The starting design was a nanobody of 115 residues, modelled against a bacterial YgjP-like metallopeptidase domain-containing protein. No binding was measured, and every structure and outcome described here was computed.

The target sequence was: MAWALRLRVNPKIIRVQEMRRKWGSCSSSGIVTLALDLMEQDDSFQDYVIVHELLHLRFPTHGKMFKALMTAHVPGWRKHDINR

The starting binder sequence was: EVQLVESGGGLVQTGDSLRLSCAASGSNVNIERPAWFRQAPGKQRELVARVFVLGIEVYADFAKVRFTISRDTAKQTVYLQMSSLRPEDTAVYYCAVRHRGREYWGQGTQVTVSS

Modelled complex:
């Protein structure tokens, strides 16, 4: 996947299912889960959730590199919250 | 302002492959977040696949092994390659794109899979 190379990430699976507490999650085993109703949200918020979870495949915490990549791909991302 | 025309549907047999196309046209068209949805008789419309930011592809569980979404930006065309088709895949298939925050839909193309 070209996007996986650009982010230098390798998820095992990206899936969509009902989620009550978060808009997305990333497991240590490489499973990225997105909330089913994320599909009904604004484009910028969708971008935030998707990129946020994919970057956690490489960066478990919100360190400098995580923040730099978030800023590059999702300008203005800090106004969003992954929690419901 | 954005028009979508699906093609490639039809009657096929279980196990066949089929490629759906969706041509986008209009002033200053830029295909964003292309998607395929489907609706079987008596059921709600459901996501098949959507491309998100950075080209990230997300599939419904029933589609992730057998179906592939793709696009040709030069032709402004979205595709759905379907393989190992089953009678349960019988539905009207709709393409959708977003443009300037609005979602545009095609008229749909019928796919019928017989035993």
């Amino acid at each position: 996947m070209a996007w996986a190379l650009r982010l230098r990430v390798n998820p095992k699976i990206i899936r969509v299912q009902e989620m009550r507490r978060k808009w997305g999650s990333c497991s240590s085993s490489g499973i990225v889960t997105l909330a089913l109703d994320l599909m009904e949200q604004d484009d910028s918020f969708q971008d935030y959730v998707i990129v946020h979870e994919l970057l956690h495949l490489r960066f478990p915490t919100h360190g400098k590199m995580f923040k730099a990549l978030m800023t590059a791909h999702v300008p203005g991302w800090r106004k969003h919250d992954i929690n419901r | 302002e954005v028009q979508l025309v699906e093609s490639g549907g039809g009657l096929v047999q279980t196990g066949d492959s089929l490629r759906l196309s969706c041509a986008a046209s209009g002033s200053n068209v830029n295909i964003e977040r292309p998607a395929w949805f489907r609706q079987a008789p008596g059921k709600q419309r459901e996501l098949v696949a959507r491309v998100f930011v950075l080209g990230i592809e997300v599939y419904a569980d029933f589609a992730k092994v057998r179906f592939t979404i793709s696009r040709d930006t030069a032709k402004q065309t979205v595709y759905l390659q379907m393989s190992s088709l089953r009678p349960e895949d019988t539905a009207v298939y709709y393409c959708a794109v977003r443009h300037r925050g609005r979602e545009y839909w095609g008229q749909g193309t019928q796919v019928t899979v017989s035993s």

Residues are numbered sequentially along each chain, rather than by an antibody scheme. The binder's CDR2 lay across a largely hydrophobic surface, with Phe52 against target Met39, Gln46 and Ile50, and Ile56 against target Trp3, Ile50 and Leu54. Nearby, binder Arg33 in CDR1 formed salt bridges with target Asp43 and Asp47, while Arg98 in CDR3 paired with Asp43. Binder Glu32 sat close to the like charge of Asp43.

With R98E introduced in the first trial, the predicted affinity for the target fell. Binder Arg98 had rested against target Asp43 in a salt bridge, and glutamate probably turned that attraction into repulsion. The variant could not be placed reliably, so its own contacts were unknown.

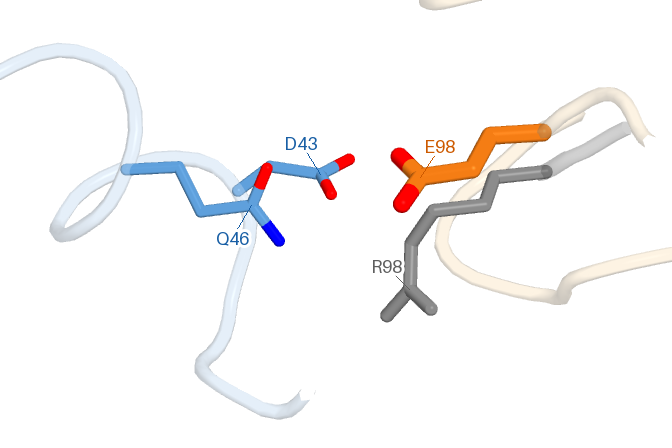
R98E beside target Asp43 and Gln46, with the old side chain gray, the new one orange and target residues blue. Only one of the repeated predictions is pictured each time, with dashes for its possible hydrogen bonds; only those that persist from model to model count as bonds in the text.

The model indicated that V53R, L54V and V58L together weakened the interface. Binder Val53 had touched target Asp47, Leu54 had reached Leu7 and His73, and Val58 had met Val16. Arginine might have suited the aspartate, but it is bulky, and valine shortened the reach of position 54. With the binding mode uncertain, no single replacement could be blamed.

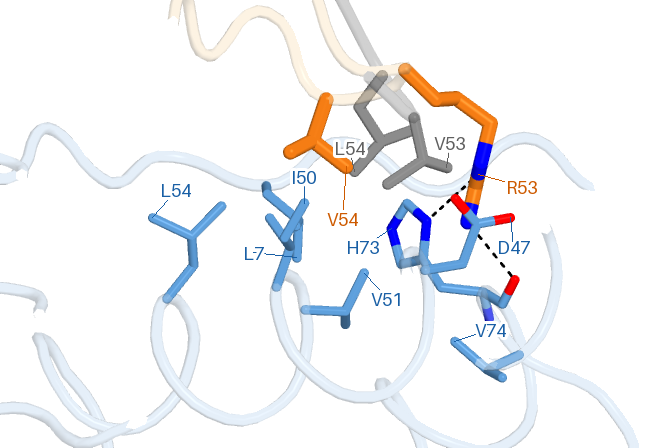
L54V and V53R among target Leu7, Asp47, Ile50 and His73.

According to the prediction, the L54I variant bound worse than the running best, which was still the starting design. Besides its side-chain contacts, binder Leu54 had made a backbone hydrogen bond to target Arg6. Isoleucine is similarly hydrophobic but branches nearer the backbone, which suggested that shape mattered here, although no dependable pose confirmed this.

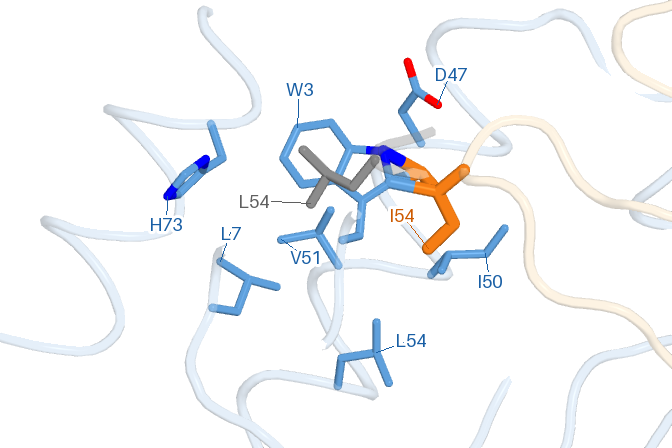
L54I near target Trp3, Leu7 and His73.

G55Y, E57V and R98N, applied together, yielded a binder predicted to be looser. Binder Gly55 had formed a backbone hydrogen bond with target Trp3, whereas Glu57 had only grazed Met1 and Trp3. The new arrangement was unresolved. Losing the charge of Arg98 was a plausible cause, but a bulky tyrosine in the loop might also have contributed.

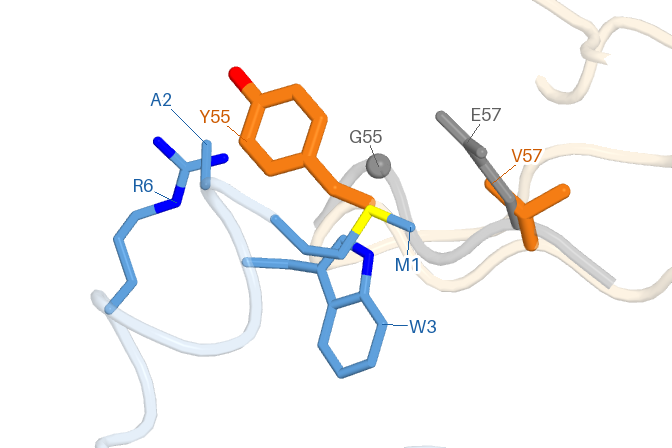
G55Y and E57V, laid onto the earlier pose, near target Met1, Trp3 and Arg6.

With G55D, the binder was expected to grip the target about the same, and the replacement was not kept. Whether the hydrogen bond to target Trp3 survived was unclear, since the placement was uncertain. Glycine nevertheless appeared dispensable at this CDR2 position.

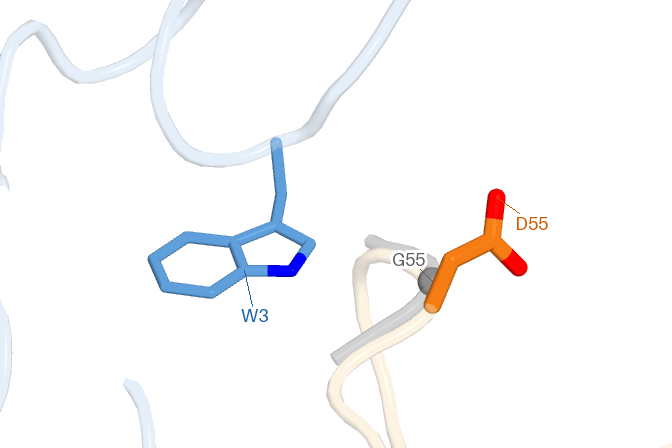
G55D beside target Trp3.

The next change was R98F, and its computed effect was a looser hold. Phenylalanine offers bulk but cannot form a salt bridge with target Asp43. Although this variant also lacked a trustworthy pose, every replacement of binder Arg98 had now fared worse, consistent with a need for positive charge.

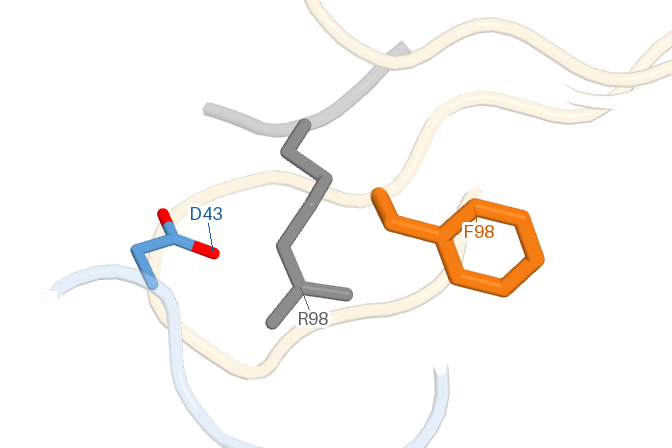
R98F next to target Asp43.

With V53I, G55S and E57T introduced, the predicted affinity rose, and all three were carried forward in a new running best. Where binder Val53 had touched only target Asp47, the larger Ile53 also reached the helical Ile50 and Val51. Neither Ser55 nor Thr57 made a lasting contact, and target Trp3 lost both the hydrogen bond from position 55 and its contact with binder Ile56. Better hydrophobic burial at position 53 was a reasonable explanation, but that replacement was never tested alone.

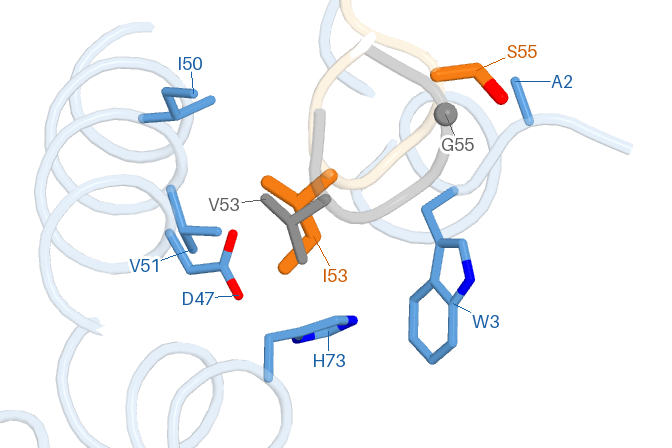
V53I and G55S with target Trp3, Asp47, Ile50 and Val51.

In the model, V58R greatly weakened the interface. Binder Val58 had sat against Val16 on a target strand, and no convincing pose emerged for the arginine. A long, charged side chain was probably hard to accommodate at this small nonpolar contact.

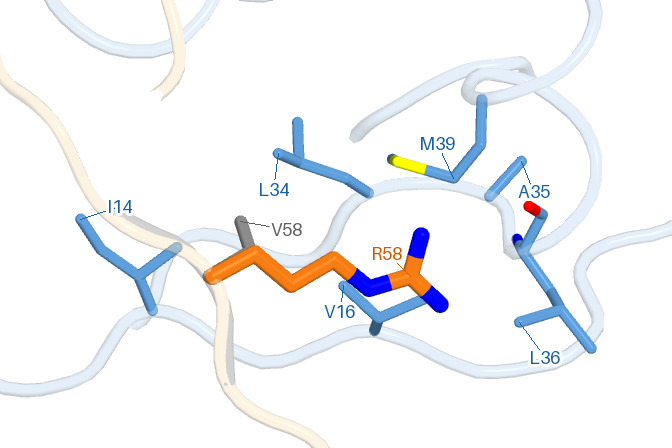
V58R, laid onto the earlier pose, near target Val16, Leu34, Leu36 and Met39.

The variant carrying R33H, I53V and G101S was predicted to bind far worse than the running best. Histidine, shorter and mostly uncharged, was unlikely to preserve the salt bridges from binder Arg33 to target Asp43 and Asp47. Valine removed the extra bulk at position 53, while Gly101 in CDR3 had merely brushed Asp43. The complex was poorly defined, and the three effects could not be separated.

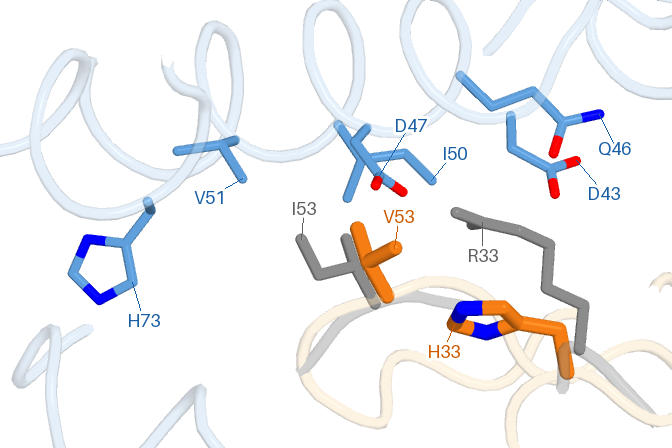
I53V and R33H, laid onto the earlier pose, with target Asp43, Asp47, Ile50 and Val51.

R33Y, V58L and R102K, applied to the running best, gave a looser binder in the prediction. Tyrosine removed the charge facing the target aspartates, and leucine enlarged the residue beside target Val16, whereas binder Arg102 had had no persistent contact to lose. The missing salt bridges seemed the likeliest cause, though the variant's position was uncertain and V58L might have shared the blame.

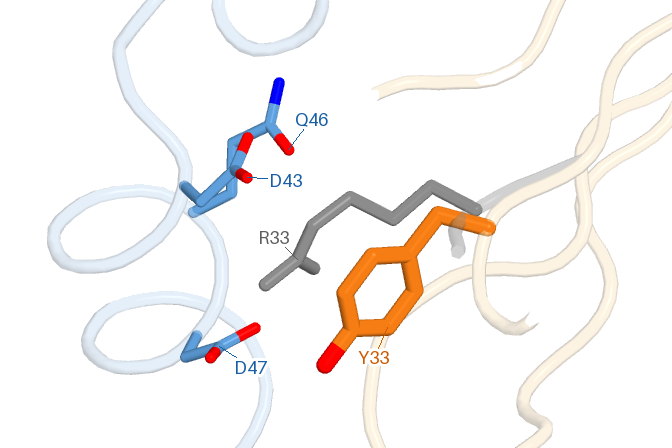
R33Y, laid onto the earlier pose, facing target Asp43, Gln46 and Asp47.

With F52V, the binder was predicted to grip the target far better, and this variant became the running best. Binder Phe52 had been lying against target Met39 and Ile50, and valine kept only the Ile50 contact. Other binder residues took up Met39: framework Leu47 settled against it, and Arg50 formed a hydrogen bond to its backbone. Binder Arg33 also gained a hydrogen bond to target Gln46. In exchange, binder Ile56 parted from target Ile50 and Leu54, and Arg98 no longer pressed against Asp43, although their salt bridge remained. The aromatic ring had apparently kept its neighbours from a better fit.

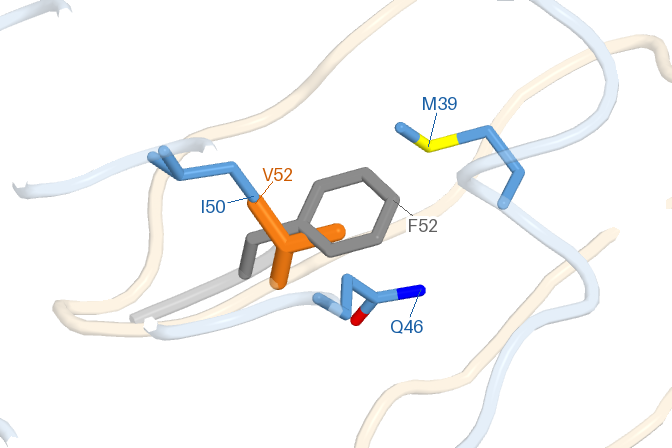
F52V with target Met39, Gln46 and Ile50.

The following trial made the change R33E, and the modelled hold became far looser. Binder Arg33 had been engaging target Asp43, Asp47 and Gln46. Glutamate could not be assigned a reliable position, but a negative charge between the aspartates, next to the binder's own Glu32, would be expected to repel them.

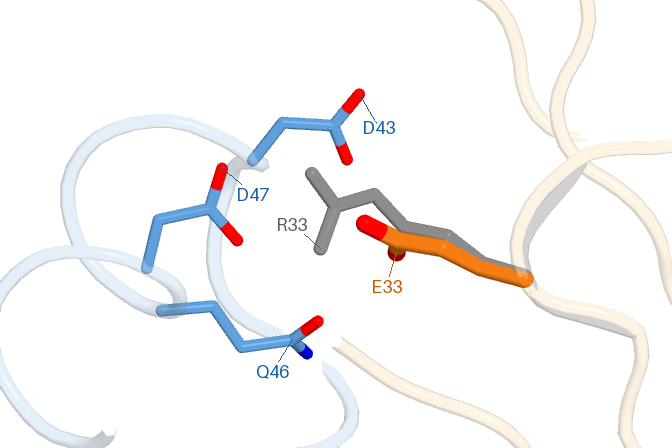
R33E, laid onto the earlier pose, facing target Asp43, Gln46 and Asp47.

With R50L introduced, the computed affinity fell. Leucine at this CDR2 position still lay against target Met39 but could not supply the arginine's hydrogen bond to its backbone. Binder Val58 lost contact with Met39 as well. Nonpolar contact alone therefore seemed an inadequate substitute for a side chain that also donated a hydrogen bond.

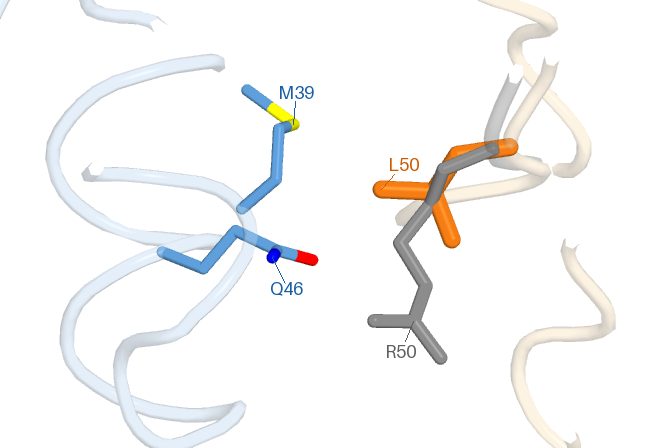
R50L beside target Met39 and Gln46.

The model indicated that R50Q, V52I and S55T together weakened the interface greatly, leaving no well-defined complex. Glutamine can donate a hydrogen bond but might have been too short to reach the backbone of target Met39. Isoleucine added bulk beside target Ile50, and binder Ser55 had only skimmed Trp3. The first two replacements were the more plausible causes, but neither was isolated.

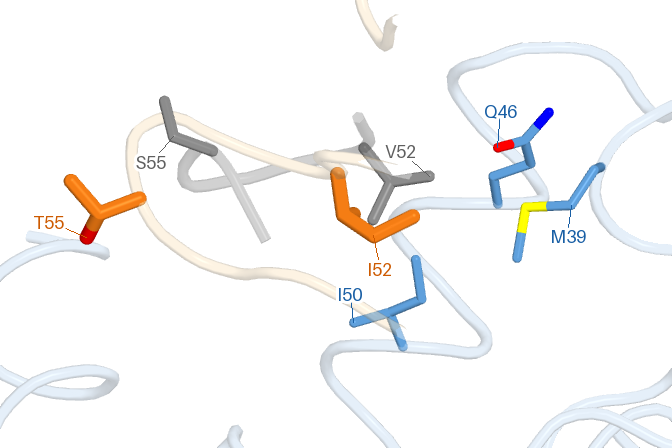
V52I and S55T, shown with target Met39, Gln46 and Ile50.

According to the prediction, the variant with R33H alone bound far worse than the running best. The binder adopted a different pose, in which His33 lay against target Met39 instead of engaging Asp43, Asp47 and Gln46. This suggested that the arginine helped to set the orientation of the whole nanobody.

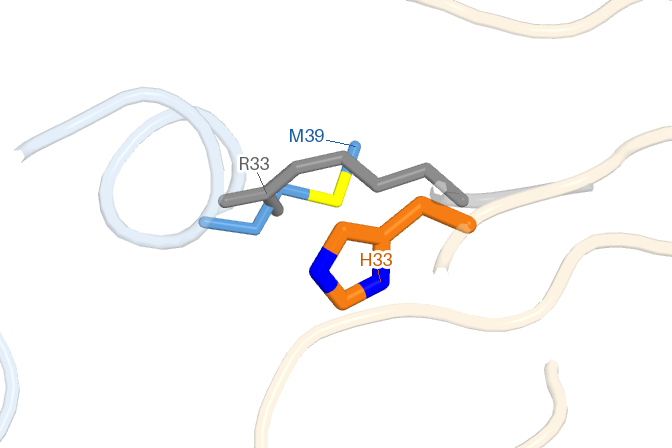
R33H near target Met39, with the old binder laid onto the new pose.

V52T, applied to the running best, yielded a binder predicted to be far looser. Threonine resembles valine in size and branching but exchanges a methyl group for a hydroxyl. No secure pose was found, yet the likely penalty was a polar group facing target Ile50, implying that small size was not enough.

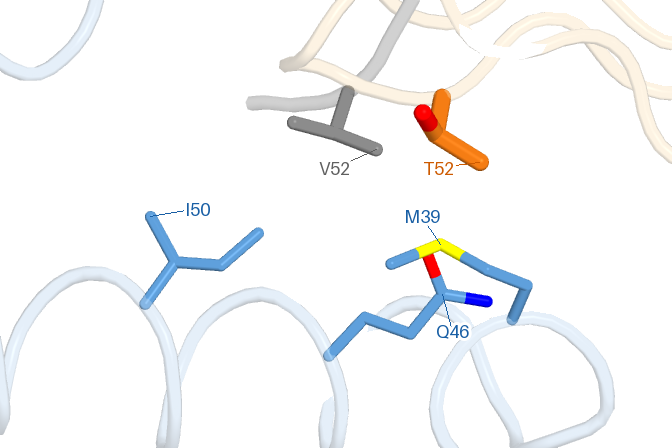
V52T with target Met39, Gln46 and Ile50.

The best design overall was thus the one reached with F52V, which also carried V53I, G55S and E57T. It was predicted to bind far better than the starting design, although its interface was modelled with only moderate confidence.

Its sequence was: EVQLVESGGGLVQTGDSLRLSCAASGSNVNIERPAWFRQAPGKQRELVARVVILSITVYADFAKVRFTISRDTAKQTVYLQMSSLRPEDTAVYYCAVRHRGREYWGQGTQVTVSS

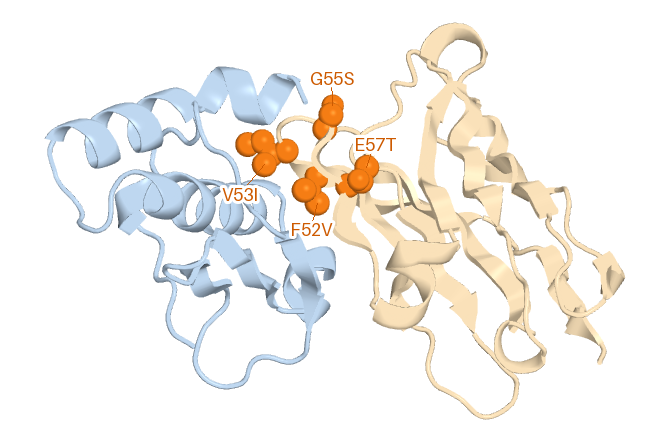
The whole final complex, with the target pale blue, the binder pale orange and side chains that differ from the start as orange spheres.

Taken together, the predictions favored a binder that brought positive charge to the target's acidic patch and well-fitted aliphatic side chains to the hydrophobic surface beside it. They favored arginine at binder position 33 for target Asp43, Gln46 and Asp47, at 98 for Asp43 and the Gln41 backbone, and at 50 for the Met39 backbone. Against target Ile50, position 52 did best with a small, nonpolar valine, and isoleucine at 53 was part of an improved combination. Binder Leu54 against target Trp3 and Leu7, and Val58 against Val16 and Met39, were best left in place, while framework Phe37 and Leu47 added contacts with target Glu40 and Met39, respectively. Position 55 tolerated aspartate or serine. The predictions disfavored acidic or neutral replacements facing the aspartates, leucine at 50, an aromatic ring or hydroxyl at 52, isoleucine at 54, and arginine at 58.